Interviewer: The target is von Willebrand factor A domain-containing protein 3B-like from Hydra vulgaris, possibly a single domain of it, and the binder is a nanobody.

The target sequence is: RKLFGIIEGRSICIILDINPDDKQALAYFIKCLISLLKQQLVYVEKFNFIRAASEIITWQPHCVTVTPESVSNAVSWIMDLDLDVKNKSSTVLECLFYAINDTS

The starting nanobody, numbered sequentially rather than by an antibody scheme, is: QWQLVESGGGLVQAGGSLRLSCTASGFTVGVRRMGWYRQTAGNEREWVAFINIIDETNYADSVKGRFTISRDNAKNTVYLQMNSLKPEDTAVYYCATRRYSGRYSADVKYYWGQGTPVTVSS

Backbone model:
């Protein structure tokens, strides 16, 4: 699975578990994610992204307020992801705990 | 150690073509955003083109339709094909990327090549 979301109250924290082996699937996934963000973030107050790499990598230290500017910055960060860094299953669990603590 | 080496610059007549190359070492060009920039004396570096992690390309208005960015992942090399060159395209051209070194997006370091000069004579 490539994407996890944690919604608590008016905050959403999106966990990215990205595997770069199939560029066409990656392109489709990224385009769908961006479209979904632009359509759905109007319903939440704050958001963040967390990537499950060899360690936790976050876009912001904590969830930030949804604005046109913050959404644009998040999209830019997604397009700048370093895909040389590989996933690690134990890091996904750490991402979940980080997200729960931040959104609660 | 991350390095970028540009080549392919030179002197060319207006209307001509050049292909610039940027060979990377220490990282994989195919899995990150790569960009070309240019700089004239006394001015800030100006963005020219980029290619993102999903192979989408973007261009500055001044070069759109004339320049093409591409990459060859087997050679770990990024290209800028420059066609229909104009005297105003005269500049030092730089290949660039950036790396997030910490846990947050604010921990970013930019990597530049040495630059390759391009002169377009009228």
């Amino acid at each position: 699975r490539k994407l996890f979301g944690i919604i608590e109250g008016r905050s959403i924290c999106i966990i990215l578990d990205i595997n770069p082996d199939d560029k066409q699937a990656l392109a489709y996934f990224i385009k769908c994610l961006i479209s979904l963000l632009k359509q759905q973030l109007v319903y939440v107050e704050k958001f963040n992204f967390i990537r499950a790499a060899s360690e936790i990598i976050t876009w912001q230290p904590h969830c930030v307020t949804v604005t046109p500017e913050s959404v644009s910055n998040a999209v830019s960060w997604i397009m700048d992801l370093d895909l040389d860094v590989k996933n690690k299953s134990s890091t996904v669990l750490e991402c979940l705990f980080y997200a729960i603590n931040d959104t609660s | 150690q991350w390095q970028l080496v540009e080549s392919g610059g030179g002197l060319v007549q207006a209307g001509g073509s050049l292909r610039l190359s940027c060979t990377a070492s220490g990282f994989t060009v195919g899995v990150r955003r790569m960009g070309w920039y240019r700089q004239t004396a006394g001015n800030e570096r100006e963005w020219v083109a980029f290619i993102n992690i999903i192979d989408e390309t973007n261009y500055a208005d001044s070069v759109k339709g004339r320049f093409t960015i591409s990459r060859d992942n087997a050679k770990n090399t990024v290209y800028l094909q420059m066609n229909s060159l104009k005297p105003e395209d005269t500049a030092v051209y730089y290949c660039a990327t950036r790396r997030y070194s910490g846990r947050y997006s604010a921990d970013v370091k930019y990597y530049w090549g040495q630059g390759t000069p391009v002169t377009v004579s009228s």

What does the site look like?

Designer: It is a hydrophobic patch with charged borders. The binder's CDR2 covers target Ala27, Ile30 and Met79, near target Lys23 and Lys31. CDR1 follows the target loop from Asp82 to Asp84, while CDR3 reaches target Trp77, Asp80 and the loop around Trp59. All structures and outcomes here are model predictions, untested by experiment.

Interviewer: With the best design so far as the reference, how does Ile54Leu/Tyr104Asn/Ser105Arg fare?

Designer: It scores far below the starting nanobody, which remains the reference. There, binder Ile54 nestles among target Ala27, Ile30, Lys31 and Met79, while binder Tyr104 and Ser105 line the target's Trp59 loop. The variant cannot be placed reliably, so its contacts are unknown.

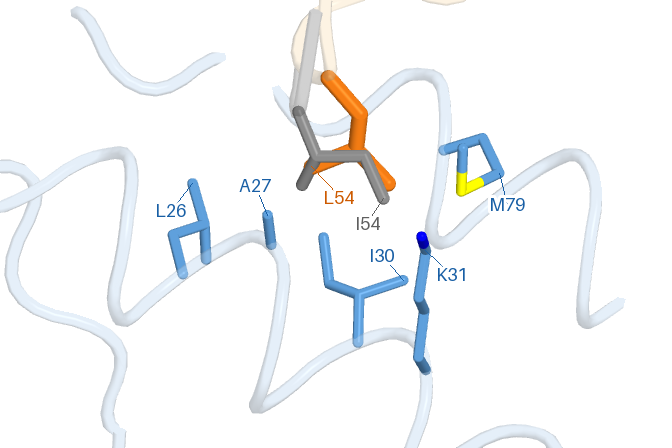
Ile54Leu beside target Ala27, Ile30 and Met79, with the old side chain gray, the new one orange and target residues blue. Only one of the repeated predictions is pictured each time, with dashes for its possible hydrogen bonds; the text follows the consensus of the predictions, so the two can differ.

Interviewer: What about Arg32Gln/Arg103Gln?

Designer: The pair is predicted to destabilize the complex greatly. Binder Arg32 forms salt bridges with target Asp82 and Asp84, and binder Arg103 pairs its backbone with target Thr58. No dependable structure emerges, but losing positive charge beside the aspartates is a plausible cost.

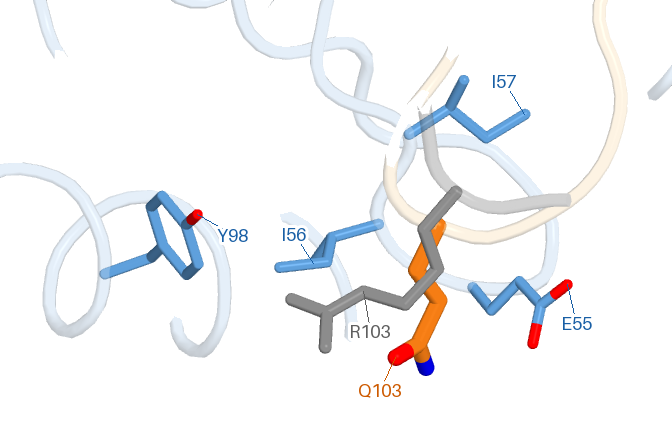
Arg103Gln near target Glu55, Ile56, Ile57 and Tyr98.

Interviewer: And Arg98Phe/Tyr100His/Tyr104Ile, all in CDR3?

Designer: That scores far below the reference, with no trustworthy placement. Target Asp80 normally receives a salt bridge from binder Arg98 and a hydrogen bond from binder Tyr100. Phenylalanine cannot supply that charge, though the other substitutions may also matter.

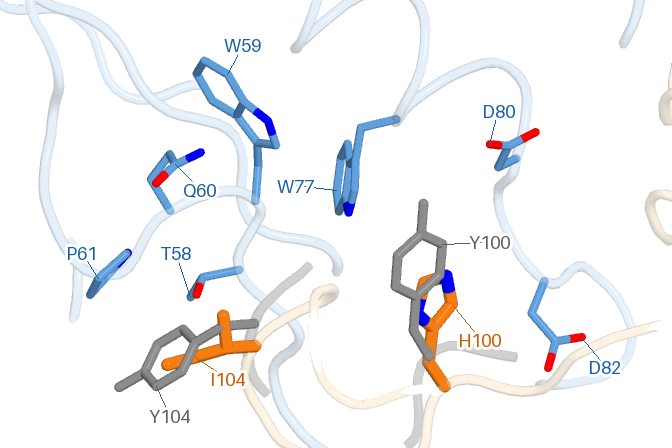
Tyr104Ile and Tyr100His with target Gln60, Pro61, Trp77 and Asp80.

Interviewer: What does Thr28Val/Val31Asn do in CDR1?

Designer: It is predicted to stabilize the complex and becomes the reference. Binder Val28 trades threonine's side-chain hydrogen bond to target Asp84 for packing. Binder Asn31 now donates a hydrogen bond to that aspartate and keeps the backbone pairing with target Leu83. This arrangement may suit the loop better, even though binder Arg33 loses its salt bridge to target Asp80.

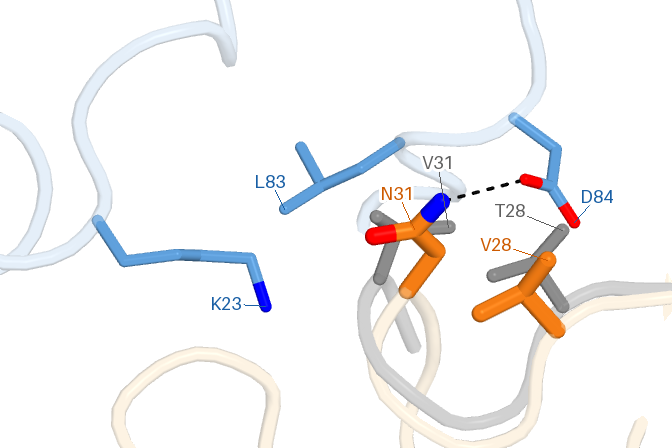
Val31Asn and Thr28Val beside target Lys23, Leu83 and Asp84.

Interviewer: From there, what happens with Asn31Leu/Arg32Tyr/Gly102Asp?

Designer: The design falls far below the new reference, and its position is uncertain. Leucine lacks the amide that bonds to target Asp84, tyrosine cannot form arginine's salt bridges, and aspartate adds negative charge near an already acidic site. Any of these could contribute.

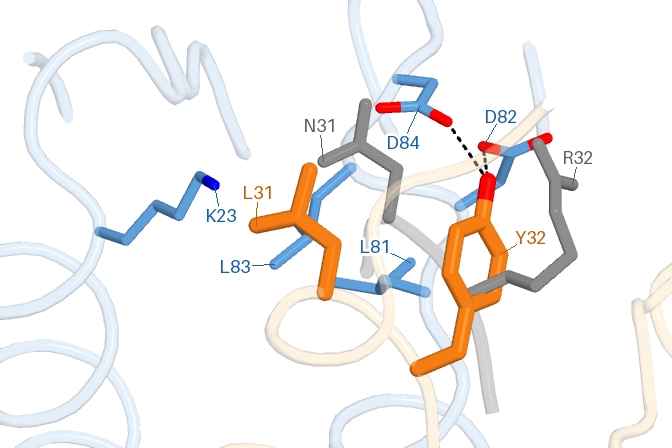
Asn31Leu and Arg32Tyr with target Asp82, Leu83 and Asp84.

Interviewer: How about Phe27His/Arg32His/Ser105Trp?

Designer: It scores below the reference. Binder His32 hydrogen-bonds to target Asp82, but the arginine's salt bridges are gone. Binder Trp105 only grazes target Thr58 and Trp59, where serine made hydrogen bonds, and binder His27 stays peripheral. Binder Val28 also loses its backbone bond to target Asp84. A new salt bridge from binder Arg99 to target Asp82 apparently cannot compensate.

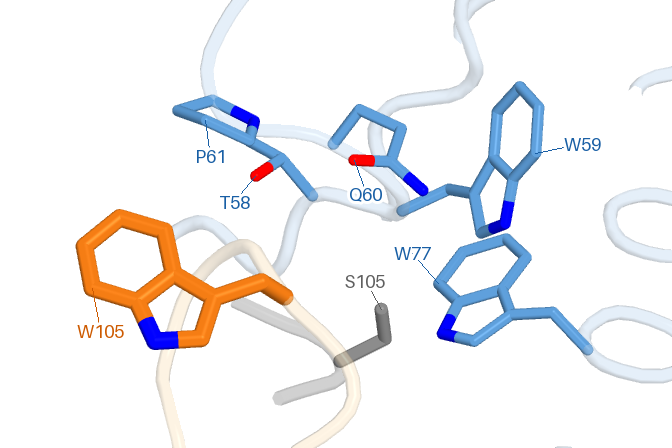
Ser105Trp near target Thr58, Trp59 and Trp77.

Interviewer: And Tyr100Trp/Arg103Pro?

Designer: It scores about level with the reference, so neither substitution is kept. Binder Trp100 reproduces tyrosine's contacts with target Trp77 and Asp80. Proline, which has no backbone NH, retains only part of the bonding to target Thr58, and binder Ser105 loses a hydrogen bond to target Trp59.

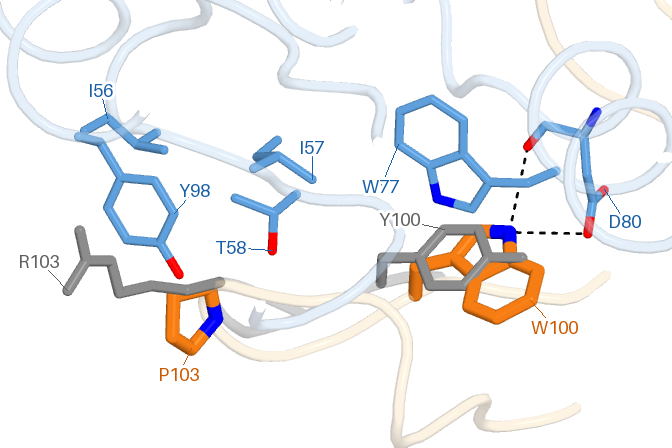
Tyr100Trp and Arg103Pro with target Thr58, Trp77 and Asp80.

Interviewer: What comes of Arg32Asn/Tyr100Val/Ser105Leu?

Designer: A large destabilization is predicted, without a credible structure. The substitutions remove the charge facing target Asp82 and Asp84, the ring against target Trp77 and the hydroxyl beside target Trp59. Their effects cannot be separated.

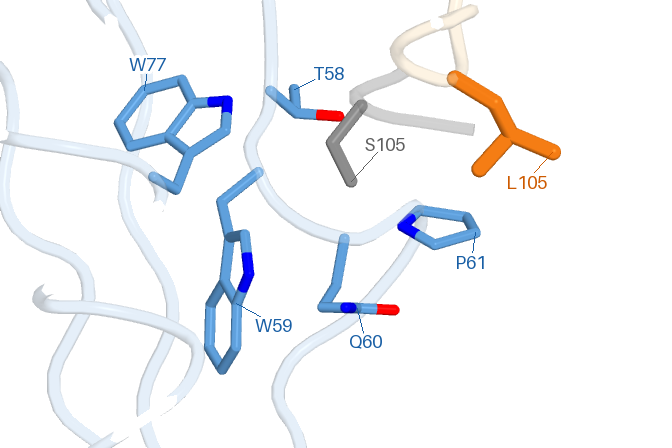
Ser105Leu near target Thr58, Trp59 and Trp77, with the variant laid onto the earlier design's pose.

Interviewer: Where does Arg33Asn/Asn52Leu land?

Designer: Far below the reference. Beforehand, binder Arg33 only skims the target, while binder Asn52 rests against target Met79. Leucine might seem a natural neighbor for methionine, but the variant has no reliable placement, and the old contacts don't explain so large a drop.

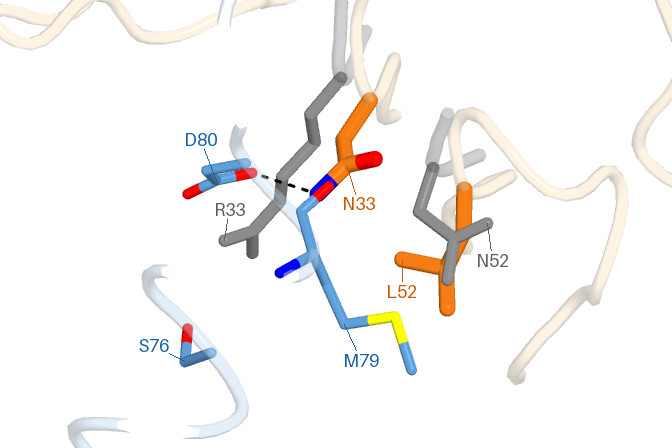
Arg33Asn and Asn52Leu beside target Ser76, Met79 and Asp80.

Interviewer: What about Gly30Ile/Glu56Asp/Gly102Asn?

Designer: Predicted stability is essentially unchanged, and the reference stays. Binder Ile30 keeps glycine's hydrogen bond to target Lys23, which needs only the backbone. The shorter binder Asp56 loses the salt bridge to target Lys31, and binder Asn102 loses a faint contact with target Ile57. That salt bridge may therefore contribute little.

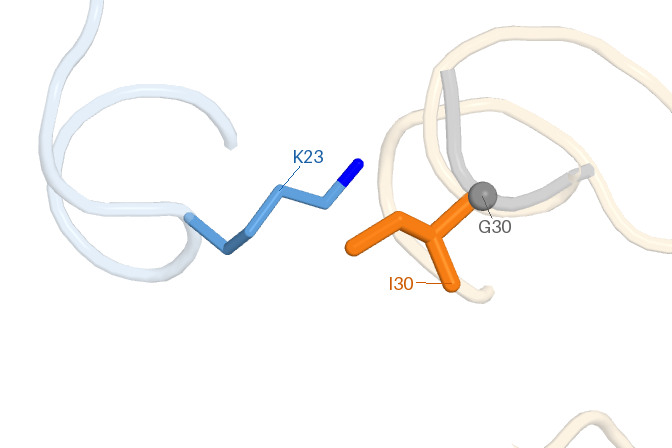
Gly30Ile beside target Lys23.

Interviewer: How does Phe27Met/Arg33Trp/Tyr100Trp compare?

Designer: It scores above the reference and replaces it. Binder Trp100 keeps the packing on target Trp77 and the hydrogen bond to target Asp80, and its larger ring also reaches target Asn73 and Ser76. Binder Met27 and Trp33 make only glancing contact, and binder Ser105 loses a bond to target Trp59. Broader packing may explain the gain, but Tyr100Trp brought none alongside Arg103Pro, so context seems to matter.

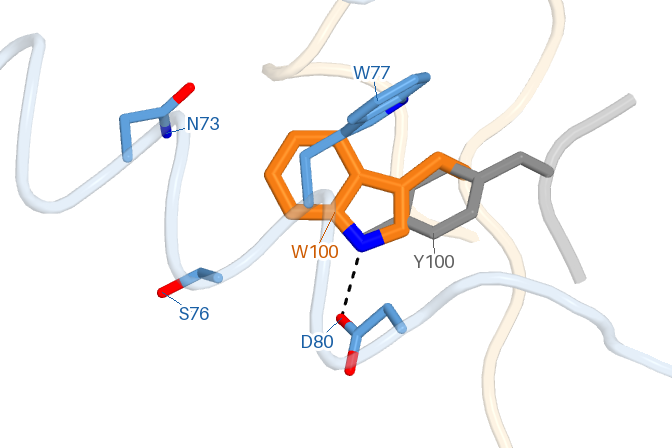
Tyr100Trp with target Asn73, Ser76, Trp77 and Asp80, the old binder laid onto the new pose.

Interviewer: What follows from Asn52Ile/Arg98His/Arg103Ser?

Designer: The complex is predicted to be much less stable, and its geometry is unresolved. Binder Arg103 is only loosely engaged in this reference. Likelier causes are disturbed packing on target Met79 and the exchange of binder Arg98, which pairs with target Asp80, for a shorter, mostly neutral histidine.

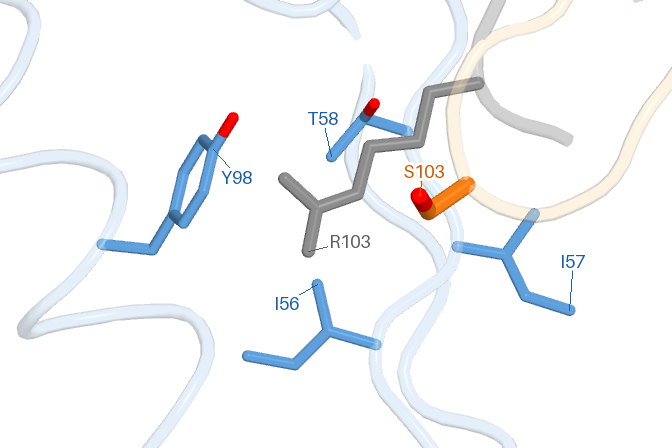
Arg103Ser near target Ile56, Ile57, Thr58 and Tyr98.

Interviewer: And Asn31Gly/Trp100Tyr/Ser105Ala?

Designer: It scores far below the reference and yields no convincing pose. Glycine removes the amide facing target Asp84 and may loosen CDR1, tyrosine offers the target helix less surface, and alanine replaces a lightly engaged serine. Earlier references accommodate binder Tyr100, so that reversal alone seems an incomplete explanation.

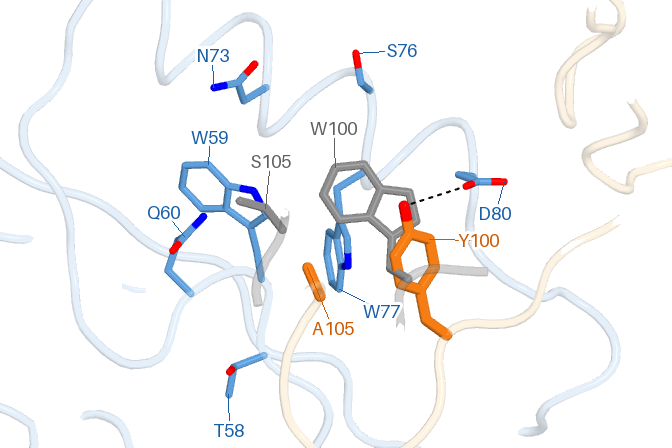
Trp100Tyr and Ser105Ala with target Trp59, Asn73, Trp77 and Asp80.

Interviewer: What does Trp33Arg/Arg103Gly do?

Designer: It roughly ties with the reference, which is retained. Both binder positions merely brush the target before and after, 33 near target Met79 and Asp80, and 103 near target Thr58. This suggests that neither binder Trp33 nor the Arg103 side chain is essential.

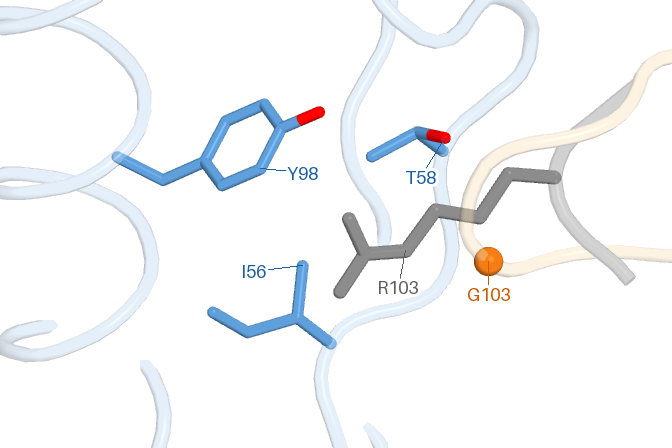
Arg103Gly near target Ile56, Thr58 and Tyr98.

Interviewer: How about Asn31Ile/Asn52Trp/Gly102Tyr?

Designer: That is predicted to destabilize the complex severely. The binder shifts, with its Trp52 spreading over the hydrophobic patch, its Tyr102 gaining packing and its Arg103 pairing with target Glu55. Meanwhile, CDR1 loses hydrogen bonds to target Leu83 and Asp84 and its salt bridge to target Asp82. Added bulk seems a poor exchange for that polar network.

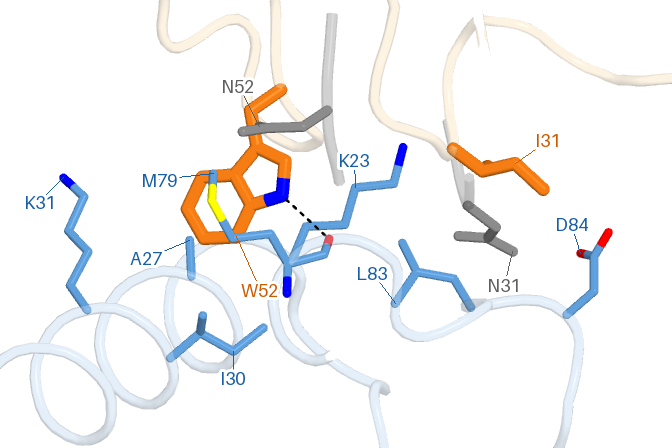
Asn31Ile and Asn52Trp with target Ile30, Met79, Leu83 and Asp84.

Interviewer: And Asn52Ser/Ile54Val/Trp100Met?

Designer: It scores far below the reference. Binder Ser52 still meets target Met79, but the smaller binder Val54 no longer reaches target Lys31. Binder Met100 loses the hydrogen bond to target Asp80 and the packing on target Asn73 and Ser76. Thinner contact in both regions probably contributes.

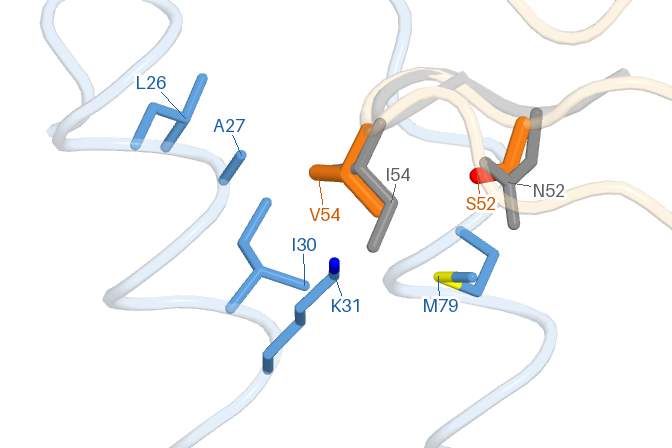
Ile54Val and Asn52Ser beside target Ala27, Ile30, Lys31 and Met79.

Interviewer: What happens with Gly30Ser/Arg103Pro/Tyr104Leu?

Designer: It is predicted to stabilize the complex and becomes the reference. Binder Ser30 keeps the backbone bond to target Lys23, binder Pro103 stays marginal, and binder Leu104 gives up tyrosine's packing on target Pro61. These contacts don't explain the gain. Proline might stiffen CDR3, though the earlier design containing it shows no improvement.

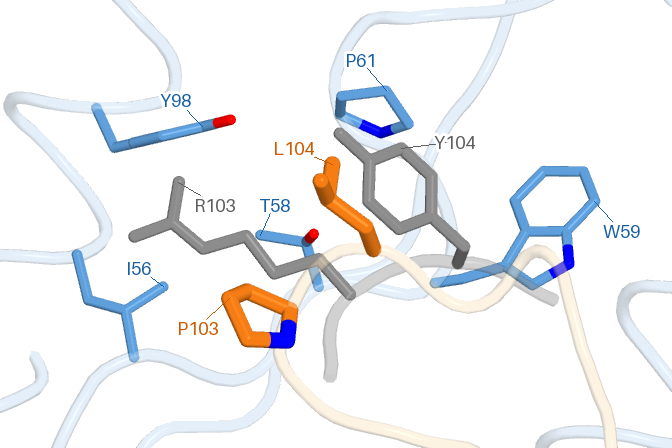
Arg103Pro and Tyr104Leu near target Thr58, Trp59 and Pro61.

Interviewer: Which design is best overall?

Designer: That one, carrying Phe27Met/Thr28Val/Gly30Ser/Val31Asn/Arg33Trp/Tyr100Trp/Arg103Pro/Tyr104Leu. It scores far above the start, and its interface is predicted with moderate confidence.

Its sequence is: QWQLVESGGGLVQAGGSLRLSCTASGMVVSNRWMGWYRQTAGNEREWVAFINIIDETNYADSVKGRFTISRDNAKNTVYLQMNSLKPEDTAVYYCATRRWSGPLSADVKYYWGQGTPVTVSS

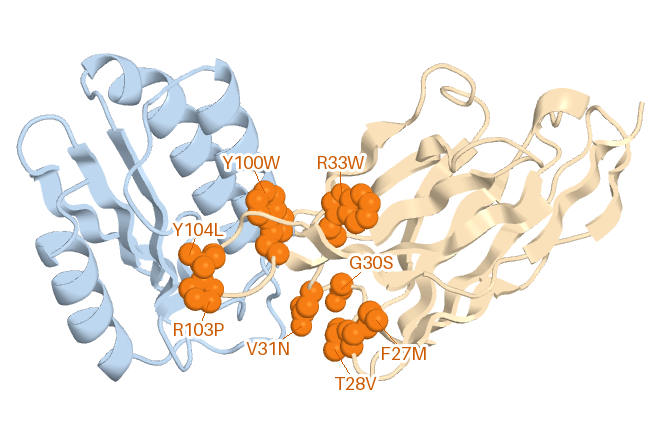
The whole final complex, with the target pale blue, the binder pale orange and side chains that differ from the start as orange spheres.

Interviewer: So what does this target want from a binder?

Designer: The substitutions come in groups, so individual preferences are inferences. The predictions favor positive charge and hydrogen-bond donors facing the aspartates: binder Arg32 against target Asp82 and Asp84, binder Arg98 against target Asp80, and binder Asn31, alongside Val28, bonding to target Asp84 and the backbone of Leu83.

They also favor hydrophobic binder Ile53 and Ile54 over target Ile30 and Met79, and a large aromatic donor, tryptophan, at binder position 100 against target Trp77 and Asp80. Binder positions 30, 33 and 103 appear more permissive.

They argue against neutralizing binder Arg32 or Arg98, stripping the amide from Asn31, reshaping Ile54 or shrinking Trp100. Every design replacing binder Asn52 or Ser105 also scores lower, so keeping those small polar residues is the better-supported choice.